The target is a bacterial SHS2 domain-containing protein, or possibly one domain of it. Its binding site spans strands, helices and loops, with hydrophobic patches bordered by charged side chains.

Target sequence: MFDIKGLFSGGKQLAGLDIGSSCIKLAEIQDNPQGRILTRFSRIPLARGVIVDGAVVEPEALTATIKELYQQSGCKSKKIVTSISGHAVIVKKATFAQMDEEELRGLIHDEAGKYLPFDDMAAVDYDFQIVGENPYNPSQMEVLIVAAKKEIIEGYTEAVDAAGLIPVIMDVDSFALETMYEENYEFEENDVAVLINIGASITNLNAVKGGVSIFTRDFTLGGNAITEALAANLGVSFEEAEKAKIEGTGDDERARAAYREGLIAYADPICSEIERSVDYFRSTFGAENIGKVLLSGGGGMIPGMAADLGRRLGIQTEMVNPFKKIQCNKKVLEPGAAERIGPIAAVGVGLALRKIGDQ

Starting design, a 74-residue minibinder: QIRIINNQIAAHMMLNFLFQFNRAKPEEREELVKKFLERFNRFLEKRGMKPPSPEQERRLKRLMSYAEREIKKQ

Predicted starting complex, target first:
């Protein structure tokens, strides 16, 4: 008897929903025997204060914004892949006396406050994995503990559920970027690339060698830091500074473009932190031959950012193109638009590349 | 069902292995690989994550190819 699941193609497609603190993005990618096709890309601003430090503070506003995005896009896929910032997930490696997992589970529950920065462990989703013996004391073992507040995870899933969507997969944005990179870029086994996503609030750095992540960092600096510095310099509100950052200021387009060229001066804290992280990577991993740096996120689109980072690092640095191996219909993206939106679309593309069964 | 904690554990087991592998003496590396694979397989089994997802399988294969290559350079 035939399998009727294939007859309902709309139920099999997952949409990638990238929920950033200043912008929500939606991407759909269709797999065909001839390759991958971007069938939808849409984005909508998210009001400040709805998401703070990776946590949903105003869930009703997020739900309303997601619903509006779906209406604008015309997307029919109710099953989605989404992500949270790696910053919102706590990862610790700790040393314990040798014991079995049942004993360890009890001990971690009783002593969680020593390892995790939470007052109430009943409010935390966490688990652990023994990863080996302590190399200096075999009577001890090394344990990996991973945790997040339930309210963080639930804030995203509840807002998505309330919008009528089904969050099938939840990832972290650094791994979505890795998936995007693997799909769109050619690399050899010894090639090292550093993937940097500069979001509104959080920047993620992911060093990949031969397609394998070997180093990750998240830090709480992003495009908002540029806007705040600009607001202070201009003596205006954050909203006015954000508009000036995005559109420029001046009497005509040439003046506004020249204003935007000067914004790189406000990016020093972000670029310095990236430089420190890359220097740490070099000293720790001996990967002196970083071949390229790929920038994504709205904060990475400040004119001159790639050039400035390239000079600081001594490495070819460019804006990411998440559509190098993904066909784009001009109804979805007009010619030339890929360069303008590519860096903003990178996480969403990575999410949209996930297949049913990647759960 | 959302598996973000388990998926993060899996990802960081791989990162932890890689950190240990890169710092290990050449003669210790094969044993590290064997121990990692045994632990990772048990982790997947206990969490109902076998067979691994296509994404996890790709990441694991790339990680093992990297390790095999580095051992051959010795």
């Amino acid at each position: 008897m035939f399998d009727i699941k294939g007859l309902f193609s709309g139920g099999k497609q997952l949409a990638g929903l990238d929920i950033g603190s200043s912008c929500i993005k939606l991407a759909e990618i269709q797999d065909n025997p001839q390759g991958r096709i971007l069938t939808r890309f849409s984005r909508i601003p998210l009001a400040r204060g709805v998401i703070v430090d990776g946590a949903v503070v105003e869930p009703e506003a997020l739900t309303a914004t997601i619903k509006e995005l779906y209406q604008q896009s015309g997307c029919k896929s109710k099953k989605i892949v989404t992500s949270i910032s790696g910053h919102a997930v706590i990862v610790k490696k700790a040393t314990f006396a040798q014991m079995d997992e049942e004993e360890l589970r009890g001990l971690i529950h009783d002593e969680a406050g020593k390892y995790l920065p939470f007052d109430d462990m009943a409010a935390v989703d966490y688990d652990f994995q023994i990863v080996g013996e302590n190399p200096y004391n075999p009577s001890q073992m090394e344990v990996l503990i991973v945790a997040a507040k339930k309210e963080i995870i639930e804030g995203y899933t509840e807002a998505v559920d309330a919008a009528g969507l089904i969050p099938v997969i939840m990832d972290v944005d650094s791994f979505a970027l890795e998936t995007m990179y693997e799909e769109n870029y050619e690399f050899e086994e010894n090639d090292v690339a550093v993937l940097i996503n500069i979001g509104a609030s959080i920047t993620n750095l992911n060093a990949v060698k031969g397609g394998v992540s070997i180093f990750t960092r998240d830090f709480t600096l992003g495009g908002n830091a540029i806007t705040e510095a600009l607001a202070a310099n201009l003596g205006v509100s954050f909203e006015e500074a954000e508009k000036a950052k995005i559109e420029g200021t001046g009497d005509d387009e040439r003046a506004r473009a020249a204003y935007r060229e000067g914004l790189i001066a406000y990016a020093d804290p972000i670029c310095s932190e990236i430089e420190r992280s890359v220097d740490y990577f070099r000293s720790t991993f001996g990967a002196e031959n970083i071949g390229k740096v790929l920038l994504s996120g709205g904060g990475g689109m400040i004119p001159g950012m790639a050039a400035d980072l390239g000079r600081r690092l001594g490495i070819q640095t460019e804006m990411v193109n998440p559509f190098k191996k993904i066909q784009c219909n001009k109804k979805v993206l007009e010619p030339g638009a890929a360069e303008r939106i590519g860096p903003i679309a990178a996480v969403g593309v990575g999410l949209a590349l996930r297949k049913i069964g990647d759960q | 069902q959302i598996r973000i904690i388990n998926n993060q554990i899996a990802a960081h087991m791989m990162l932890n292995f890689l950190f240990q592998f890169n710092r290990a003496k050449p003669e210790e590396r094969e044993e590290l690989v064997k121990k990692f694979l045994e632990r990772f397989n048990r982790f997947l089994e206990k969490r109902g994550m076998k067979p691994p997802s296509p994404e996890q399988e790709r990441r694991l294969k790339r990680l093992m190819s990297y390790a095999e290559r580095e051992i051959k350079k010795q």

The binder's first helix lies along target residues including V146, V172 and I214. Its second meets the target near D127, and its third near E178 and E189. Each candidate is compared with the reference, the best design so far. Every structure and outcome here reflects a computational view of the interface, not a laboratory measurement.

## Candidate 1: R69K

Is binding to the target enhanced by R69K?

Prediction: No, essentially unaltered, so the reference stays.

In the binder's third helix, R69 forms a salt bridge with target E189. Lysine keeps the charge and still touches E189, but loses the bridge, which apparently contributes little.

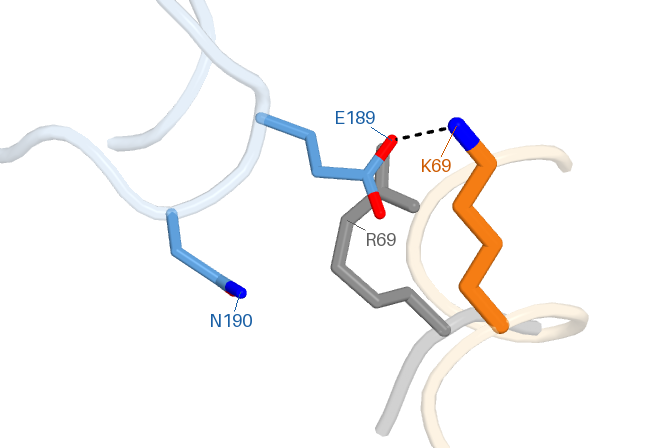
R69K beside target E189 and N190, with the old side chain gray, the new one orange and target residues blue. Here and below, any dashes link polar atoms that lie close in one sampled model; the description keeps to bonds found in a majority of the models.

## Candidate 2: R3G

Does R3G strengthen or weaken the complex?

Prediction: It weakens it greatly.

Binder R3, at the start of the first helix, only grazes target Q359, yet with glycine the binder cannot be placed reliably. So marginal a contact hardly explains this. Glycine's flexibility may destabilize the helix.

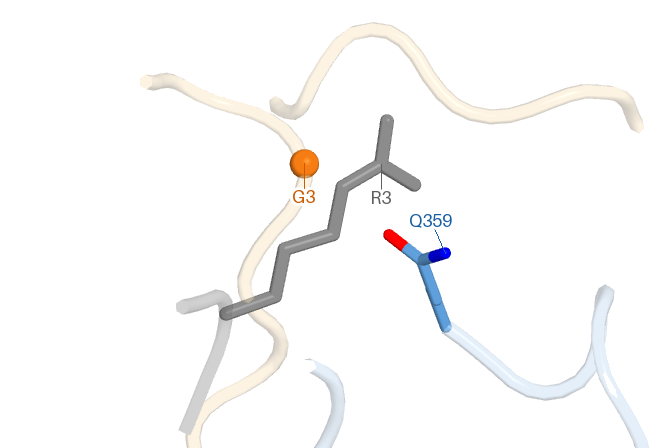
R3G near target Q359, with the variant laid onto the earlier pose.

## Candidate 3: H12V

Is H12V expected to raise or reduce affinity?

Prediction: Expected to reduce it sharply.

H12, in the binder's first helix, rests against target V91 and L144. With valine, no dependable bound arrangement emerges. The shorter, branched side chain probably fills this space poorly, and it cannot form hydrogen bonds.

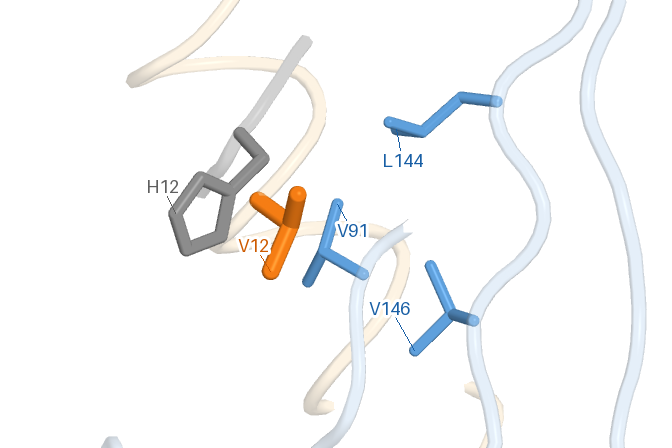
H12V with target V91, L144 and V146.

## Candidate 4: I4F

Does I4F make the binder stick better?

Prediction: Yes, binding improves, and this becomes the reference.

In the first helix, binder I4 sits among target I84, I153, M170 and V172. Phenylalanine keeps these neighbors and also reaches target V89, suggesting that the ring fills the hydrophobic patch more fully. Elsewhere, binder R58 gains a salt bridge to target E182, while binder E55 loses one to target R354.

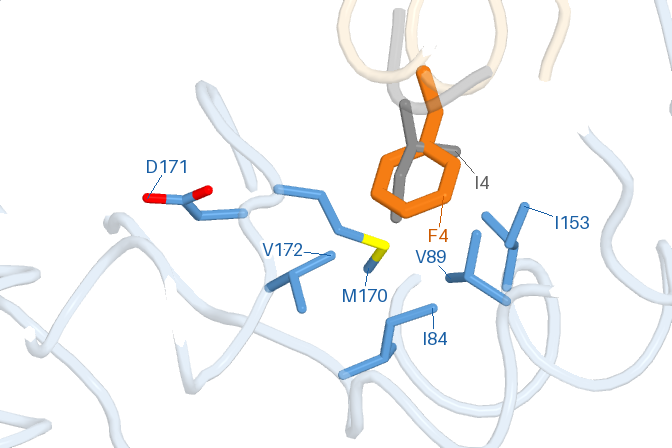
I4F among target I84, V89, I153, M170 and V172.

## Candidate 5: F19D

Would passing over F19D mean missing a better binder?

Prediction: Yes, it binds better, and is carried forward with I4F.

Binder F19, farther along the first helix, touches target F285. Aspartate instead meets target P135 and forms a salt bridge with K209, which plausibly outweighs repulsion from the target's nearby E288. The binder also shifts position, so the benefit may not be purely local.

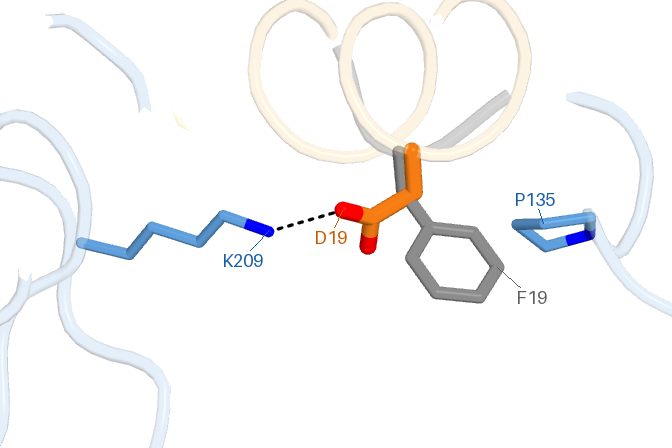
F19D near target P135 and K209, with the old binder laid onto the new pose.

## Candidate 6: K46Y

Does the K46Y variant show enhanced binding?

Prediction: No, binding is diminished.

K46, in the binder's second helix, pairs with target E101, though close to the target's positive R105. Tyrosine hydrogen-bonds to R105 but gives up the salt bridge, which seems the more valuable interaction.

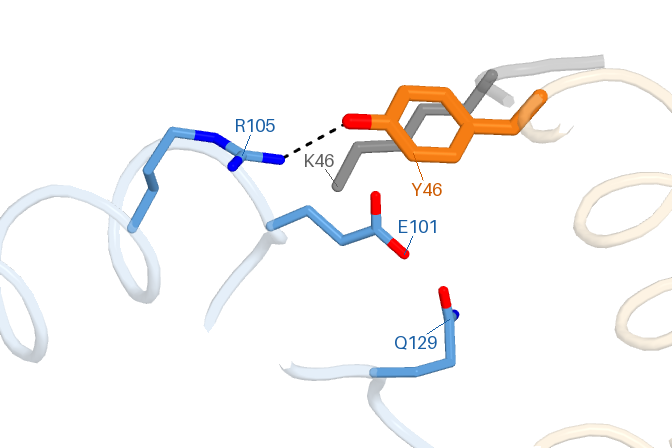
K46Y with target E101, R105 and Q129.

## Candidate 7: L63M

Is the complex stronger or weaker with L63M?

Prediction: Weaker.

Binder L63, in the third helix, scarcely reaches target E189, whereas methionine lies against it. That added contact does not explain the decline. Perhaps leucine better supports the binder's own fold.

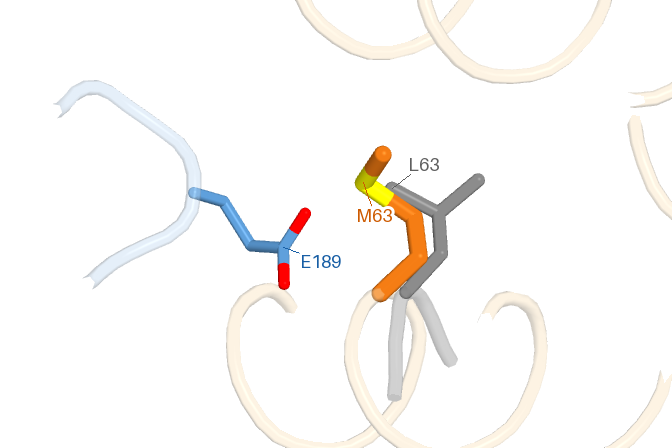
L63M beside target E189.

## Candidate 8: F4I/Q8R

Should we expect F4I/Q8R to enhance or reduce affinity?

Prediction: Expected to reduce it.

Both edits lie in the first helix. Returning to isoleucine trades contacts with target V89 and F175 for M170 and D171. Arginine replaces binder Q8's hydrogen bond to target E178 with a salt bridge and reaches target V91. Losing the ring is a plausible cost, given candidate 4, but this pair does not separate the two effects.

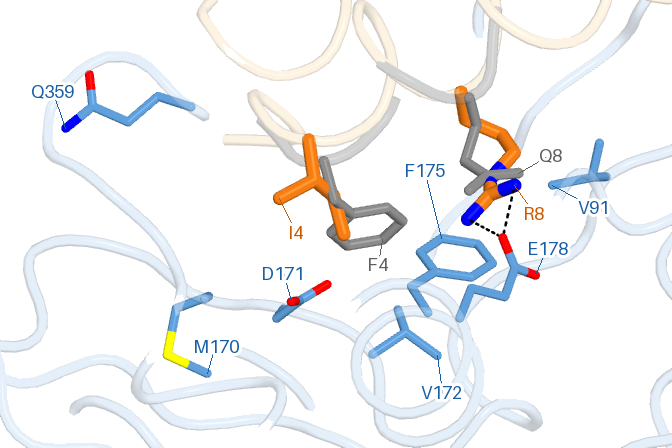
F4I/Q8R with target V91, M170, D171, V172, F175 and E178.

## Candidate 9: R47T

Does R47T help the binder hold on to the target?

Prediction: No, it makes binding much worse.

From the second helix, binder R47 forms a salt bridge with target D127 and hydrogen-bonds to the backbone of target F128. Threonine makes no lasting contact. Leaving this strand unattended may matter, but so may threonine's branched shape, which suits helices poorly.

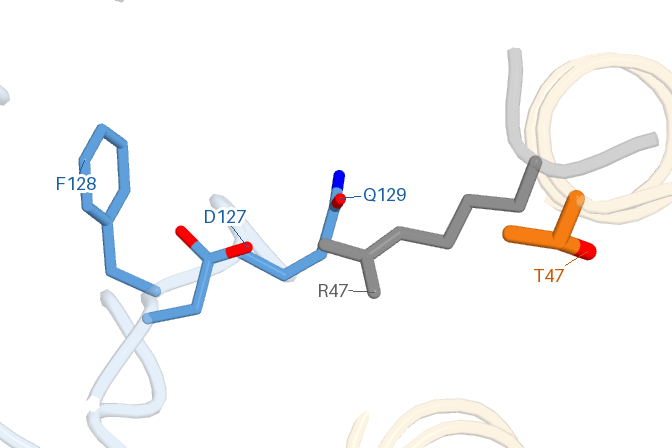
R47T with target D127, F128 and Q129.

## Candidate 10: L15K/K35R

Would passing over L15K/K35R cost us a better binder?

Prediction: No, binding declines steeply.

Binder L15, in the first helix, nestles against target K209, V212 and I214, and lysine retains only I214. In the second helix, K35R turns a glancing contact with target E133 into a salt bridge. Meanwhile, binder D19 loses its bridge to K209. A positive charge on a hydrophobic patch beside K209 is the likelier problem, although neither edit is tested alone.

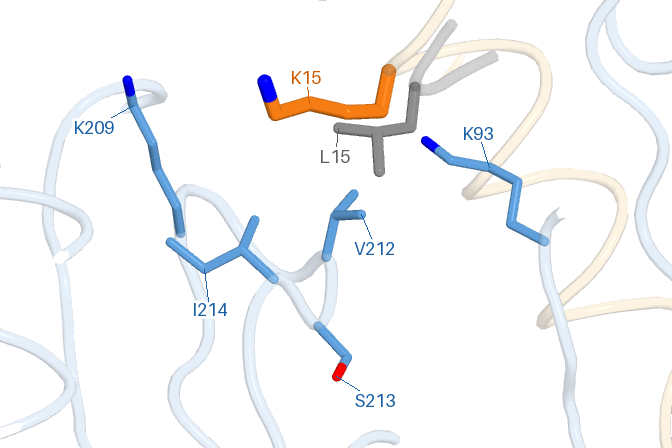
L15K with target K93, K209, V212, S213 and I214.

## Candidate 11: I9L/P51E

Is binding enhanced by I9L/P51E?

Prediction: Yes, greatly enhanced, and both edits join the reference.

In the first helix, binder L9 touches target Q129 and L144, just as isoleucine does. Binder position 51, in a loop, has no stable target contact before or after. Binder N7 gains a hydrogen bond to target D358, but the contacts hardly explain so large a gain. Leucine may favor the helix, or glutamate may relax the loop; neither can be credited alone.

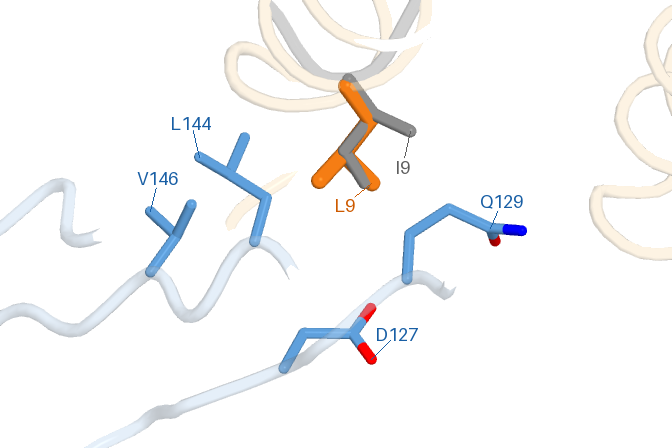
I9L with target D127, Q129, L144 and V146.

## Candidate 12: R62M

Does R62M strengthen or weaken the complex?

Prediction: It weakens it severely.

R62, in the binder's third helix, lies against target F187 and forms salt bridges with E182 and E189. Methionine touches F187 and E189 but makes neither bridge. This acidic patch appears to favor positive charge here, and a new bridge from binder R59 to E182 does not make up the loss.

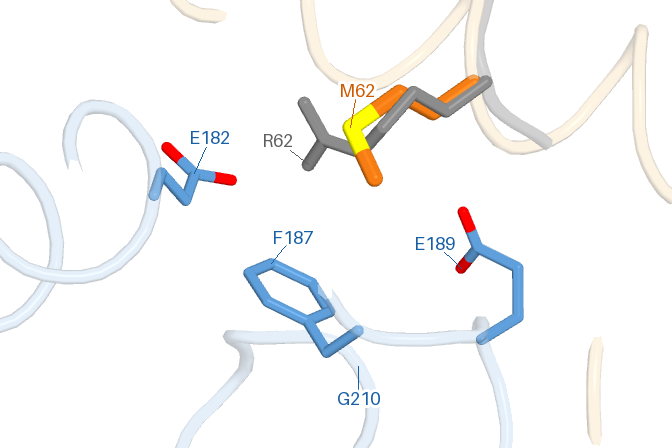
R62M with target E182, F187, E189 and G210.

## Candidate 13: R47H

Is R47H expected to be affinity-enhancing or affinity-reducing?

Prediction: Expected to be neither, so the reference keeps arginine.

Binder R47 now bonds with target D127, Q129 and the F128 backbone. Histidine merely brushes D127 and Q129, but binder K46 takes up a hydrogen bond to the F128 backbone. The salt bridge thus seems dispensable in this reference. The substitute bond, absent with threonine, may explain the contrast with candidate 9, though the reference has also changed since then.

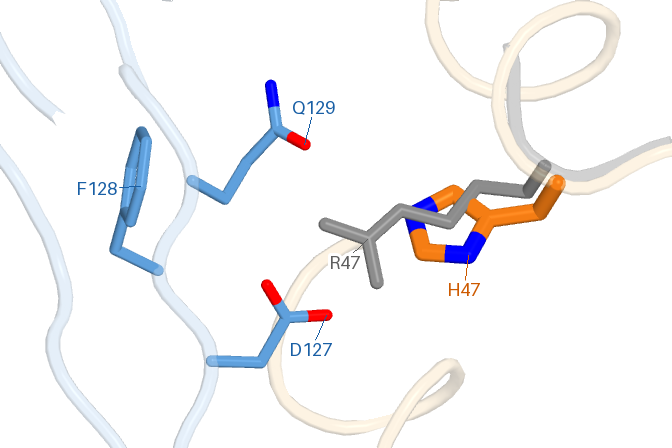
R47H with target D127, F128 and Q129.

## Candidate 14: I5Y/E55R

Does I5Y/E55R make the binder stick better?

Prediction: No, binding becomes far worse.

In the first helix, binder I5 touches target D127 and V146; tyrosine keeps V146 but exchanges D127 for V89 and F175. In the third helix, E55R gains bonds to target T179 and E182, but replaces a salt bridge to target R354 with like charges side by side. Binder N7 also loses its hydrogen bonds to the target's tail. Added bulk, repulsion or both could be responsible.

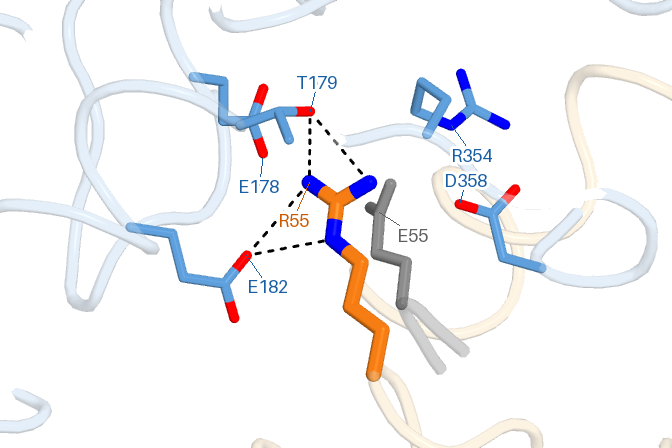
E55R with target E178, T179, E182, R354 and D358.

## What the target wants from a binder

The best design is candidate 11, carrying I4F/I9L/F19D/P51E. It is predicted to bind far better than the start, with a confidently modelled interface.

Final sequence: QIRFINNQLAAHMMLNFLDQFNRAKPEEREELVKKFLERFNRFLEKRGMKEPSPEQERRLKRLMSYAEREIKKQ

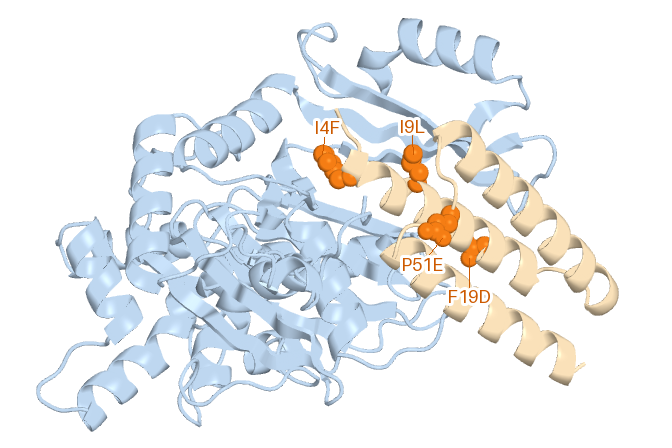
The final complex, with the target pale blue, the binder pale orange and side chains that differ from the start as orange spheres.

The predictions favor a first helix that covers the target's hydrophobic surface, with phenylalanine at binder position 4, histidine at 12 and probably leucine at 15. They also favor leucine at 9 together with glutamate at 51, for reasons that remain unclear.

Around that core, they favor complementary charges: binder D19 against target K209, binder K46 against target E101, and binder R62 between target E182 and E189. Binder position 47 accepts arginine or histidine, and 69 arginine or lysine.

They argue against the binder edits R3G, H12V, K46Y, R47T, R62M and L63M, and the pairs F4I/Q8R, L15K/K35R and I5Y/E55R. Each of those pairs creates a salt bridge yet lowers predicted binding, so weigh any new contact against the packing and charge pairing it displaces.